The target was an acyl carrier protein from Chloroflexota.

Target sequence: MPFEEFKHIIAEELQVEEGKVVREASFIDDLLADSIQLVELMLRLEEMGIGIPIETAWEVETVGDAYRLYKEHAILKA

Starting antibody Fv, numbered sequentially along each chain: VH: QVQLVQSGAEVKKPGASVKVSCKASGYTFTDYAISWVRQAPGQGLEWMGWIYAKLGKTNYAQKLQGRVTMTTDTSTSTAYMELRSLRSDDTAVYYCARLDLEDTFAIDLWGRGTLVTVSS VL: DIQMTQSPSSVSASVGDRVTITCRASQGNSFYLAWYQQKPGKAPKLLIYAASTLESGVPSRFSGSGSGTDFTLTISSLQPEDFATYYCQQQSDLRYTFGGGTKVEIK

Co-folded model of the target and the binder:
Amino acid sequence: MPFEEFKHIIAEELQVEEGKVVREASFIDDLLADSIQLVELMLRLEEMGIGIPIETAWEVETVGDAYRLYKEHAILKA
Amino acid sequence: QVQLVQSGAEVKKPGASVKVSCKASGYTFTDYAISWVRQAPGQGLEWMGWIYAKLGKTNYAQKLQGRVTMTTDTSTSTAYMELRSLRSDDTAVYYCARLDLEDTFAIDLWGRGTLVTVSS
Amino acid sequence: DIQMTQSPSSVSASVGDRVTITCRASQGNSFYLAWYQQKPGKAPKLLIYAASTLESGVPSRFSGSGSGTDFTLTISSLQPEDFATYYCQQQSDLRYTFGGGTKVEIK
């Protein structure tokens, strides 16, 4: 999906302003997501077929990290 | 200057093959996929497939599976599309196009097109 | 592959008219849509991506909307340079398909 839609999904799930969801934004430090919200976001993304491998989830700090892993996974499965 | 430069027009007979080239300049070739789109005279646009050299991945339209091959040469920033077993209904303008699989997931730059005429 | 039904196939309009073009995907998992403009003898040009995001340099009279299976391109006040053929394009699992096109002609 385009980044514009990816950020829209994150903004809705985390209940933050879309303008704050930039590639450089930390989920914890900038978007202030708690652990429950992060689990719900991961489940939402998985339901949409946008899954990030759970073994790499600990490497994700920023929105840009998540989007990069999503894109690579989606392109390789296409 | 950001551009895609395609090879010249071709005339082929039914049963032959054609290979169209597309040289990219003015940007990092491996940062984008190359999509191929054709348009028969007086008809609409038909997506043929894309190739993404960064990940070594191709994706072809179902209708063309088995007849089309897309390749790249990253050392020359050039993409190629080969269509085999040509028929008269393969007569079309063939476009190469830059596909942004990193952000927009849309085609943001088009070549001028290459006319391929298939006639007996 | 997903079929895109684009309507109308042509529209006859005057300068200043509001023009609306629609696309419908054959399956409900088409998430994003792009719109392209093509003038005779020219390659297409990207107008809109992600259903509603304007490409850089595209006039603000162009707008896109919709989600799921139903999408619209609107030209709020048709200009002489807007007489062209318009195509929608969707992606599903990174497999792209174009709509049949809508020719916008001078009335």
């Amino acid at each position: 999906m385009p980044f514009e839609e990816f950020k829209h999904i994150i903004a809705e799930e985390l209940q933050v302003e879309e303008g704050k969801v930039v590639r450089e934004a930390s989920f914890i430090d900038d978007l202030l997501a708690d652990s429950i919200q992060l689990v719900e976001l991961m489940l939402r993304l998985e339901e949409m077929g946008i899954g990030i491998p759970i073994e790499t989830a600990w490497e994700v700090e920023t929105v840009g990290d998540a989007y990069r892993l999503y894109k690579e996974h989606a392109i390789l499965k296409a | 200057q950001v551009q895609l430069v395609q090879s010249g027009a071709e005339v082929k007979k039914p049963g032959a093959s054609v290979k169209v080239s597309c040289k990219a300049s003015g940007y990092t070739f491996t940062d984008y996929a190359i999509s191929w789109v054709r348009q028969a005279p007086g008809q609409g646009l038909e997506w043929m497939g894309w190739i993404y050299a960064k990940l070594g991945k191709t994706n072809y339209a179902q209708k063309l599976q088995g007849r089309v091959t897309m390749t790249t040469d990253t050392s020359t920033s050039t993409a190629y599309m080969e269509l085999r077993s040509l028929r008269s209904d393969d007569t079309a303008v063939y476009y190469c196009a830059r596909l942004d699989l990193e952000d927009t997931f849309a085609i943001d730059l088009w070549g001028r097109g290459t006319l391929v005429t298939v006639s007996s | 592959d997903i079929q895109m039904t684009q309507s109308p196939s042509s529209v006859s309009a005057s300068v200043g008219d509001r023009v609306t073009i629609t696309c419908r995907a054959s399956q409900g998992n088409s998430f994003y849509l792009a719109w392209y403009q093509q003038k005779p003898g020219k390659a297409p040009k990207l107008l809109i991506y992600a259903a509603s995001t304007l490409e850089s340099g595209v006039p603000s009279r162009f707008s896109g909307s919709g989600s799921g299976t139903d999408f619209t391109l609107t030209i709020s006040s048709l200009q002489p340079e807007d007489f062209a053929t318009y195509y929608c394009q969707q992606q599903s699992d990174l497999r792209y398909t174009f709509g049949g096109g809508t020719k916008v002609e001078i009335k």

All structures and effects on binding described here came from computational prediction, not from laboratory tests.

The first variant carried heavy-chain Y to F at position 52, light-chain F to Y at position 31 and light-chain Y to G at position 32; predicted affinity rose greatly over the starting design. Heavy-chain F52 packed against target I75 as the tyrosine had. In CDR-L1, Y31 gained packing on target M1 and M48, while G32 traded the old ring's packing on target M1, P2 and E5 for a backbone hydrogen bond to E5. Removing that ring may have let the loop settle closer. This variant became the template, the best design so far, on which further mutations were made.

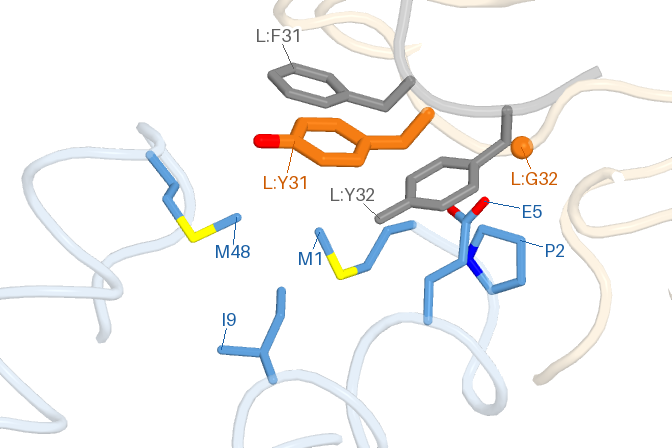
Light-chain Y32G and F31Y near target M1, P2, E5 and M48, with old side chains gray, new ones orange and target residues blue. Here and below, any dashes link polar atoms that lie close in one sampled model; the text counts only contacts that most of the models share.

Binding was next assessed for heavy-chain D to T at position 103, with light-chain L to W at position 33 and T to Y at position 53; the variant was predicted to bind less strongly than the template. In CDR-H3, D103 had formed a salt bridge with target R23 and backbone hydrogen bonds with F3 and Y67. Neutral threonine lost these, which probably outweighed a new hydrogen bond from light-chain Y53 to target E4. Light-chain position 33 stayed peripheral.

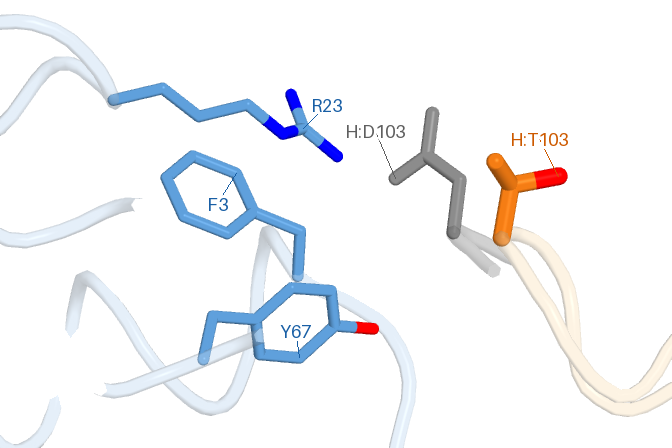
Heavy-chain D103T with target F3, R23 and Y67.

Against heavy-chain T to D at position 104 and F to Y at position 105, plus light-chain Y to Q at position 31, the template was predicted to be the far better binder. The pose shifted, and heavy-chain D104 made no steady contact. Heavy-chain Y105 hydrogen-bonded to target K71 but left M1 and P2, while light-chain Q31 exchanged target M1 and M48 for P2. Heavy-chain E102 also lost its bonds to target R23 and K71.

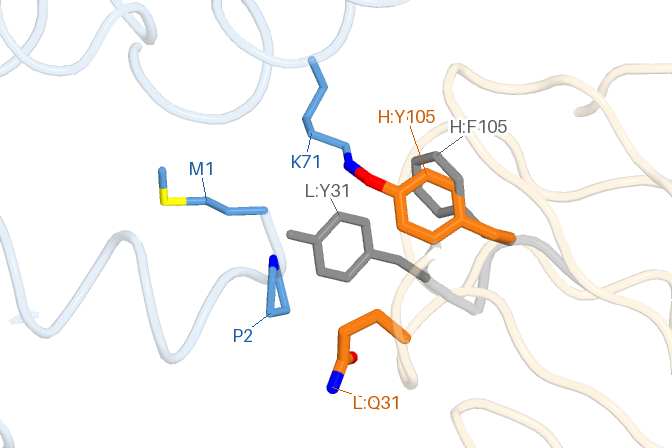
Heavy-chain F105Y and light-chain Y31Q near target M1, P2 and K71, with the old binder laid onto the new pose.

Heavy-chain N to S at position 59 and D to E at position 103 were evaluated together, and this binder was predicted to bind far more weakly than the template. The longer E103 kept the bonds to target F3 and R23 but lost the one to Y67. Position 59 only grazed target A78 either way, although heavy-chain K57 lost its hold on that residue. These modest changes did not fully explain so large a drop.

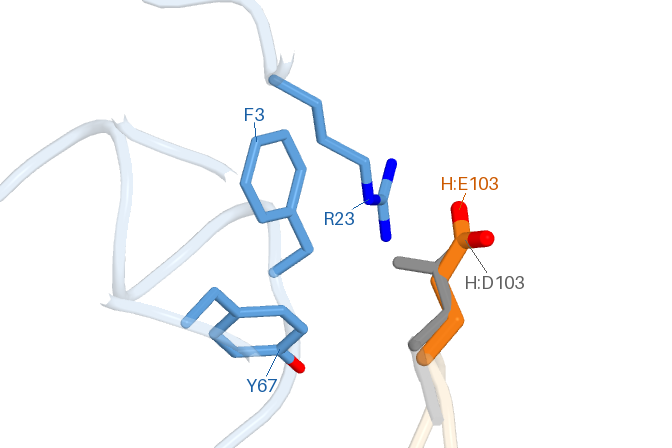
Heavy-chain D103E with target F3, R23 and Y67.

The variant with heavy-chain L to F at position 101 and F to D at position 105 was predicted to bind more tightly than the template. F101 still packed on target I75 and added a backbone hydrogen bond to K71. Where F105 had only packed, D105 hydrogen-bonded to the target's M1 backbone and took over the K71 salt bridge from heavy-chain E102, while still touching M1 and P2. A carboxylate plausibly suited this spot between a lysine and the target's amino terminus. This variant became the template.

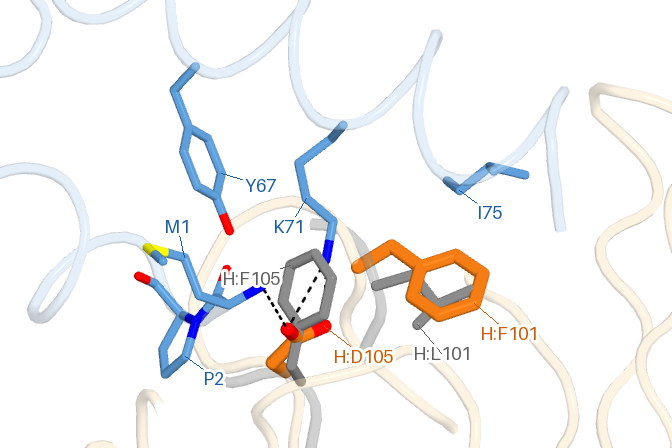
Heavy-chain F105D and L101F with target M1, P2, K71 and I75.

Under heavy-chain D to E at position 103 and light-chain Y to P at position 96, the modelled interface became neither appreciably stronger nor weaker. E103 kept the bonds to target F3 and R23, and light-chain Y96 had only brushed target K71, so proline had little contact to lose. Glutamate at 103 could therefore be tolerated, at least in this setting. The template was retained.

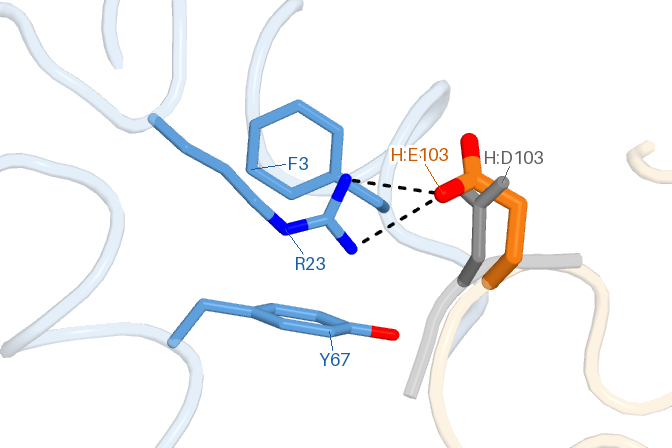
Heavy-chain D103E beside target F3, R23 and Y67.

With heavy-chain D to E at position 105 and light-chain Y to Q at position 31, predicted affinity decreased relative to the template. E105 reproduced the aspartate's contacts with target M1, P2 and K71. Q31, however, gave up the ring's packing on target M1 and M48. Methionines offer a good surface for an aromatic ring, so this was a likely cost, though the longer acid may also have contributed.

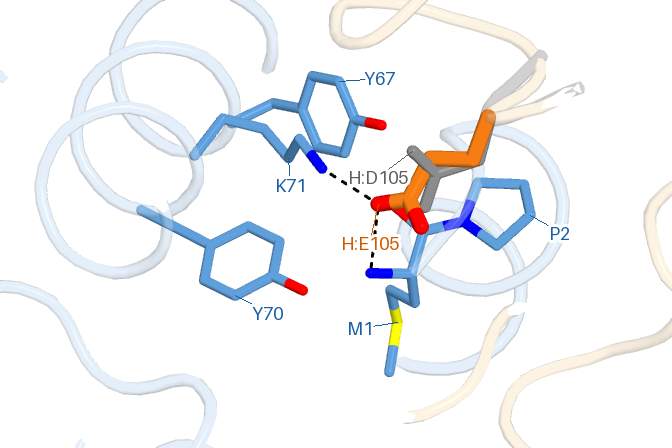
Heavy-chain D105E with target M1, P2 and K71.

Binding was assessed for heavy-chain K to I at position 57 and E to Q at position 102; the variant was predicted to bind less strongly than the template. In CDR-H2, I57 still packed on target I75 and L76 but could not replace the lysine's hydrogen bonds to the backbone of L76 and A78. Q102 kept the backbone hydrogen bond to target R23. Either the lost bonds or the lost acidic charge could have mattered.

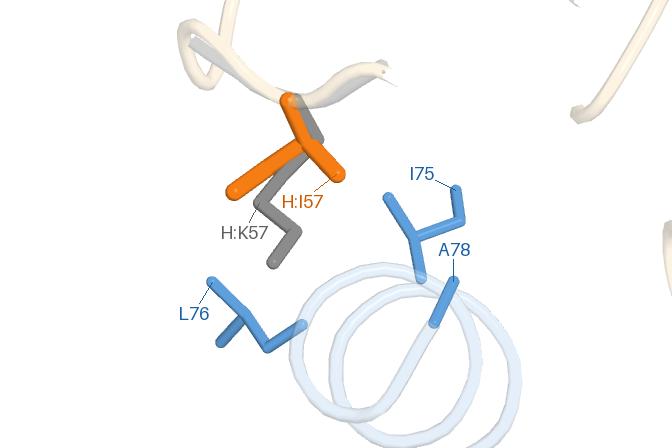
Heavy-chain K57I with target I75, L76 and A78.

Set against heavy-chain W to R at position 50 and E to Y at position 102, the template was the better predicted binder. Y102 added packing on target K71 and E72 and a hydrogen bond to E72. R50 kept target I75 but lost A78, and contacts with target L76 and M48 were lost elsewhere. A charged side chain was probably a poor substitute for tryptophan against this nonpolar helix end.

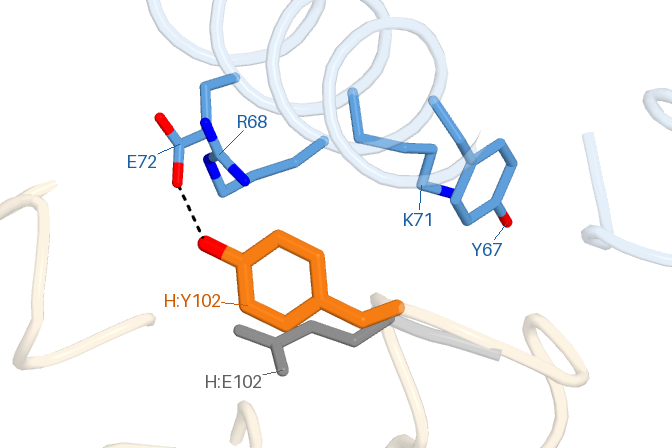
Heavy-chain E102Y with target Y67, R68, K71 and E72.

Heavy-chain D to F at position 105 was evaluated with light-chain Y to F at position 31 and G to Y at position 32, and this binder was predicted to bind far more weakly than the template. All three mutations restored starting residues. Heavy-chain F105 packed on target M1 and K71 without the aspartate's polar bonds, and light-chain F31 lay against target E5 and M48. Light-chain Y32 gained hydrogen bonds to target M1 and Y70, and heavy-chain E102 regained its K71 salt bridge, but these evidently did not compensate.

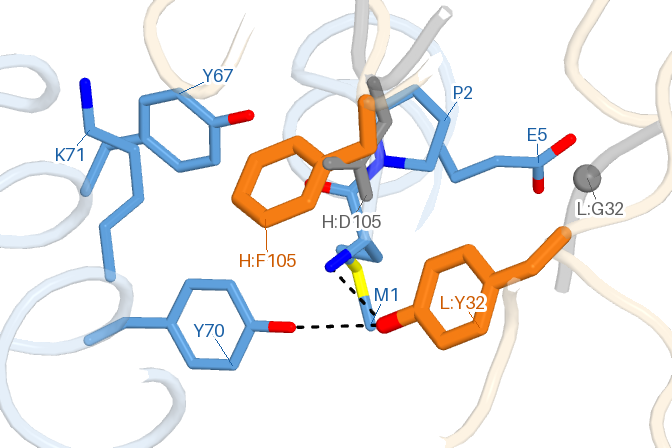
Heavy-chain D105F and light-chain G32Y with target M1, P2, Y70 and K71.

The variant with heavy-chain D to E at position 105 and light-chain G to N at position 32 was predicted to bind less tightly than the template. E105 again kept the aspartate's contacts. N32 packed on target M1 and P2, where glycine had only skimmed E5, while light-chain Q91 lost target P2. Crowding around the target's amino terminus was one possible explanation.

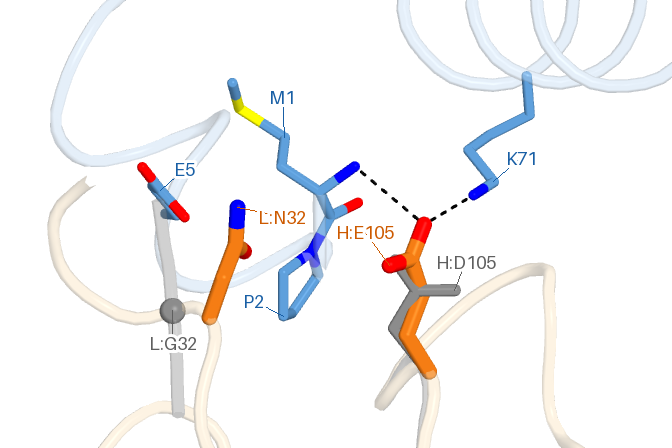
Heavy-chain D105E and light-chain G32N with target M1, P2, E5 and K71.

Under heavy-chain K to Y at position 57 and light-chain T to V at position 53, the modelled interface became weaker than the template's. Light-chain V53 gained packing on target E4. Heavy-chain Y57 packed on target I75 and L76 without the lysine's hydrogen bonds, while heavy-chain W50 lost target A78 and heavy-chain L55 lost target E72 and I75. The bulky ring may have disturbed its CDR-H2 neighbours.

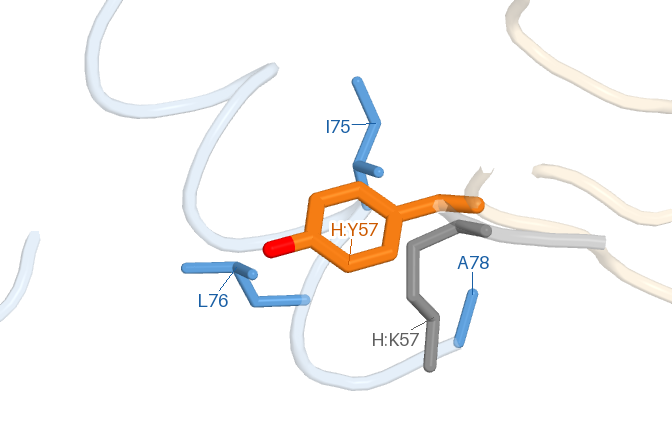
Heavy-chain K57Y with target I75, L76 and A78.

With heavy-chain D to I at position 105 and light-chain S to W at position 92, predicted affinity fell far below the template's. The complex could not be modelled reliably, so no new contacts could be read. Isoleucine lacks the carboxylate that had engaged target M1 and K71, and tryptophan added bulk where serine had made no steady contact.

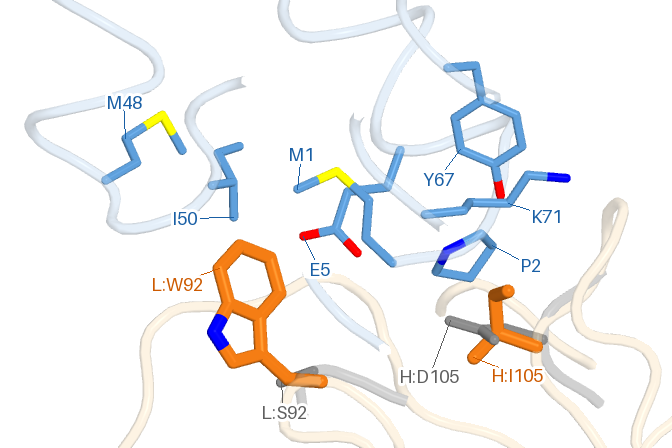
Heavy-chain D105I and light-chain S92W near target M1, P2, M48 and K71.

Binding was assessed for heavy-chain D to V at position 105 and light-chain Y to R at position 96; the variant was predicted to bind far less strongly than the template. Again no dependable pose emerged. Valine removed the acid that had paired with target K71, and arginine may have put a repelling positive charge near that same lysine.

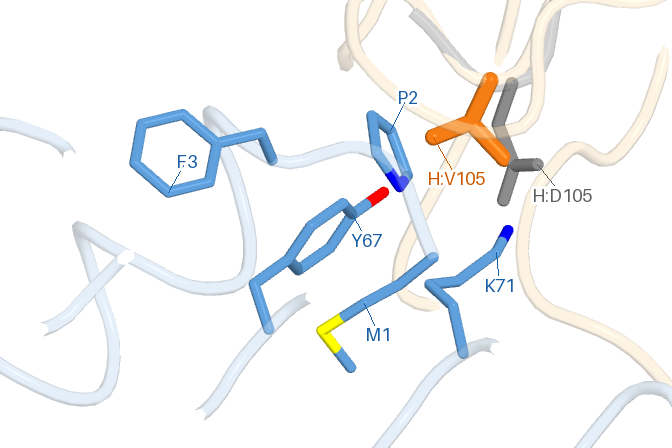
Heavy-chain D105V near target M1, P2 and K71, with the variant laid onto the earlier design's pose.

Against heavy-chain D to W at position 105 and light-chain L to I at position 94, the template was predicted to be much the better binder. W105 kept the hydrogen bond to target M1, added one to Y67 and packed on M1, P2, Y70 and K71, but the K71 salt bridge passed back to heavy-chain E102. Light-chain I94 kept target I75 and exchanged A74 for A78. Broader contact apparently could not replace a well-placed charge.

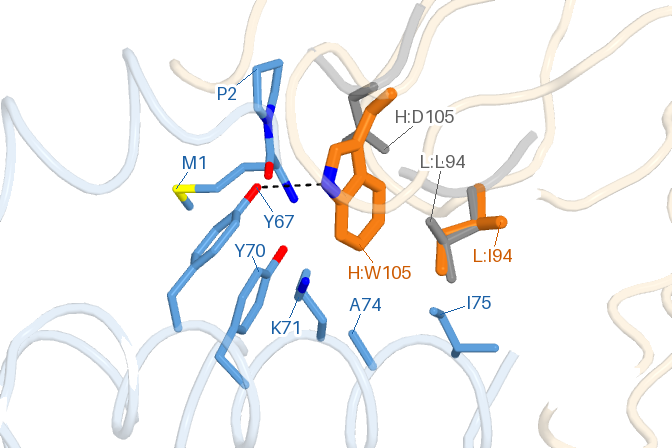
Heavy-chain D105W and light-chain L94I with target M1, Y67, K71, A74 and I75.

Heavy-chain F to L at position 101 and light-chain Q to M at position 91 were evaluated together, and this binder was predicted to bind more strongly than the template. L101 kept both the packing on target I75 and the backbone bond to K71, so neither required a ring. M91 left target P2 and only brushed M1. Heavy-chain D103 regained its bond to target Y67, and light-chain G32 and A50 re-engaged target E5, although light-chain Y31 lost target M48. The gain may have come from better seating of the loops. This variant became the template.

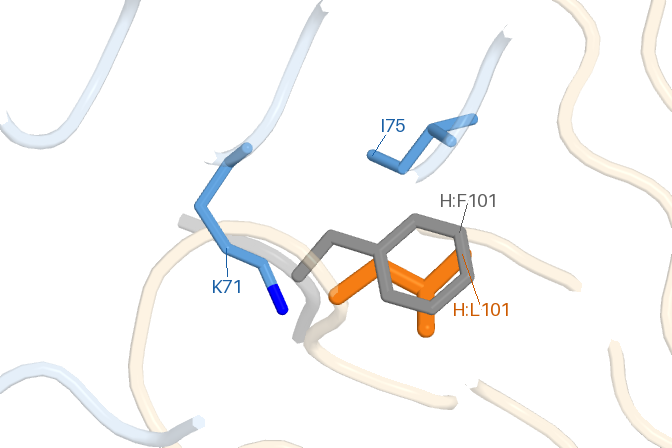
Heavy-chain F101L with target K71 and I75.

The variant with heavy-chain K to A at position 57 and light-chain Y to F at position 31 was predicted to bind about as tightly as the template. A57 lost the hydrogen bonds to target L76 and A78 and nearly all its packing, while F31 kept target M1 and reached M48. Either the changes offset each other or the lysine mattered less than its contacts suggested. The template was retained.

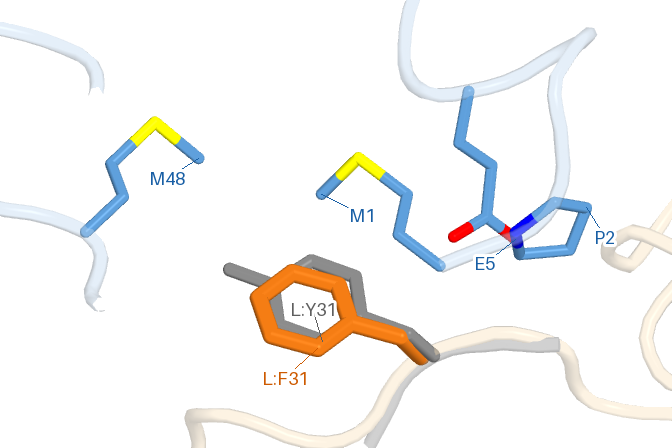
Light-chain Y31F with target M1, P2, E5 and M48.

Under heavy-chain D to G at position 103 and D to I at position 105, the modelled interface became far weaker than the template's, and no trustworthy pose was found. The mutations removed the acids that had paired with target R23 and K71, probably leaving CDR-H3 without its anchors.

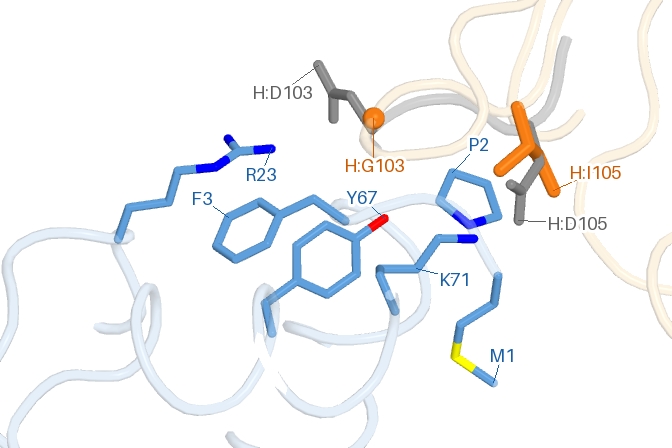
Heavy-chain D103G and D105I near target M1, F3, R23 and K71.

The best design overall was thus the template that introduced light-chain M91. It also differed from the start by heavy-chain F52 and D105 and light-chain Y31 and G32, and it was predicted to bind far better, with a confidently modelled interface.

Final sequence: VH: QVQLVQSGAEVKKPGASVKVSCKASGYTFTDYAISWVRQAPGQGLEWMGWIFAKLGKTNYAQKLQGRVTMTTDTSTSTAYMELRSLRSDDTAVYYCARLDLEDTDAIDLWGRGTLVTVSS VL: DIQMTQSPSSVSASVGDRVTITCRASQGNSYGLAWYQQKPGKAPKLLIYAASTLESGVPSRFSGSGSGTDFTLTISSLQPEDFATYYCQQMSDLRYTFGGGTKVEIK

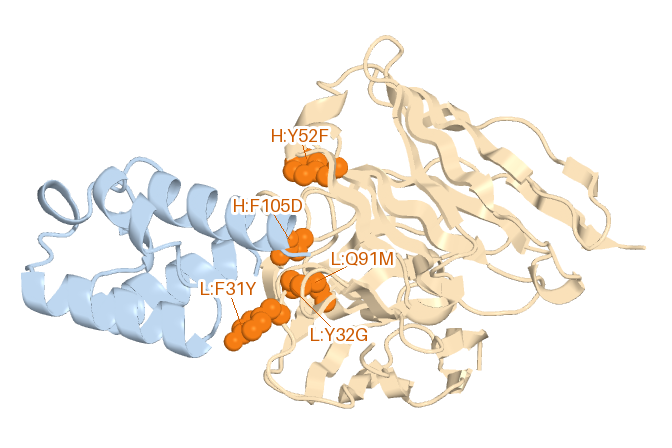
The whole final complex, with the target pale blue, the binder pale orange and side chains differing from the start as orange spheres.

Mutations always came in groups, so preferences at single positions remained inferences. The predictions favored an acidic CDR-H3, with aspartate at heavy-chain 105 meeting target K71 and the M1 backbone, and aspartate, or possibly glutamate, at heavy-chain 103 meeting target R23 and F3. Around target I75 they favored nonpolar packing from heavy-chain W50, F52, L55 and L101 and light-chain L94, with heavy-chain K57 useful but apparently dispensable. Near the target's amino terminus, they favored an aromatic ring at light-chain 31 and glycine at 32, with methionine at light-chain 91.

The predictions argued against removing either CDR-H3 aspartate's charge, and especially against replacing heavy-chain D105 with a hydrophobic side chain, even one making broader contact. They also disfavored variants with arginine at heavy-chain 50, isoleucine or tyrosine at heavy-chain 57, glutamine at light-chain 31, or added bulk at light-chain 32.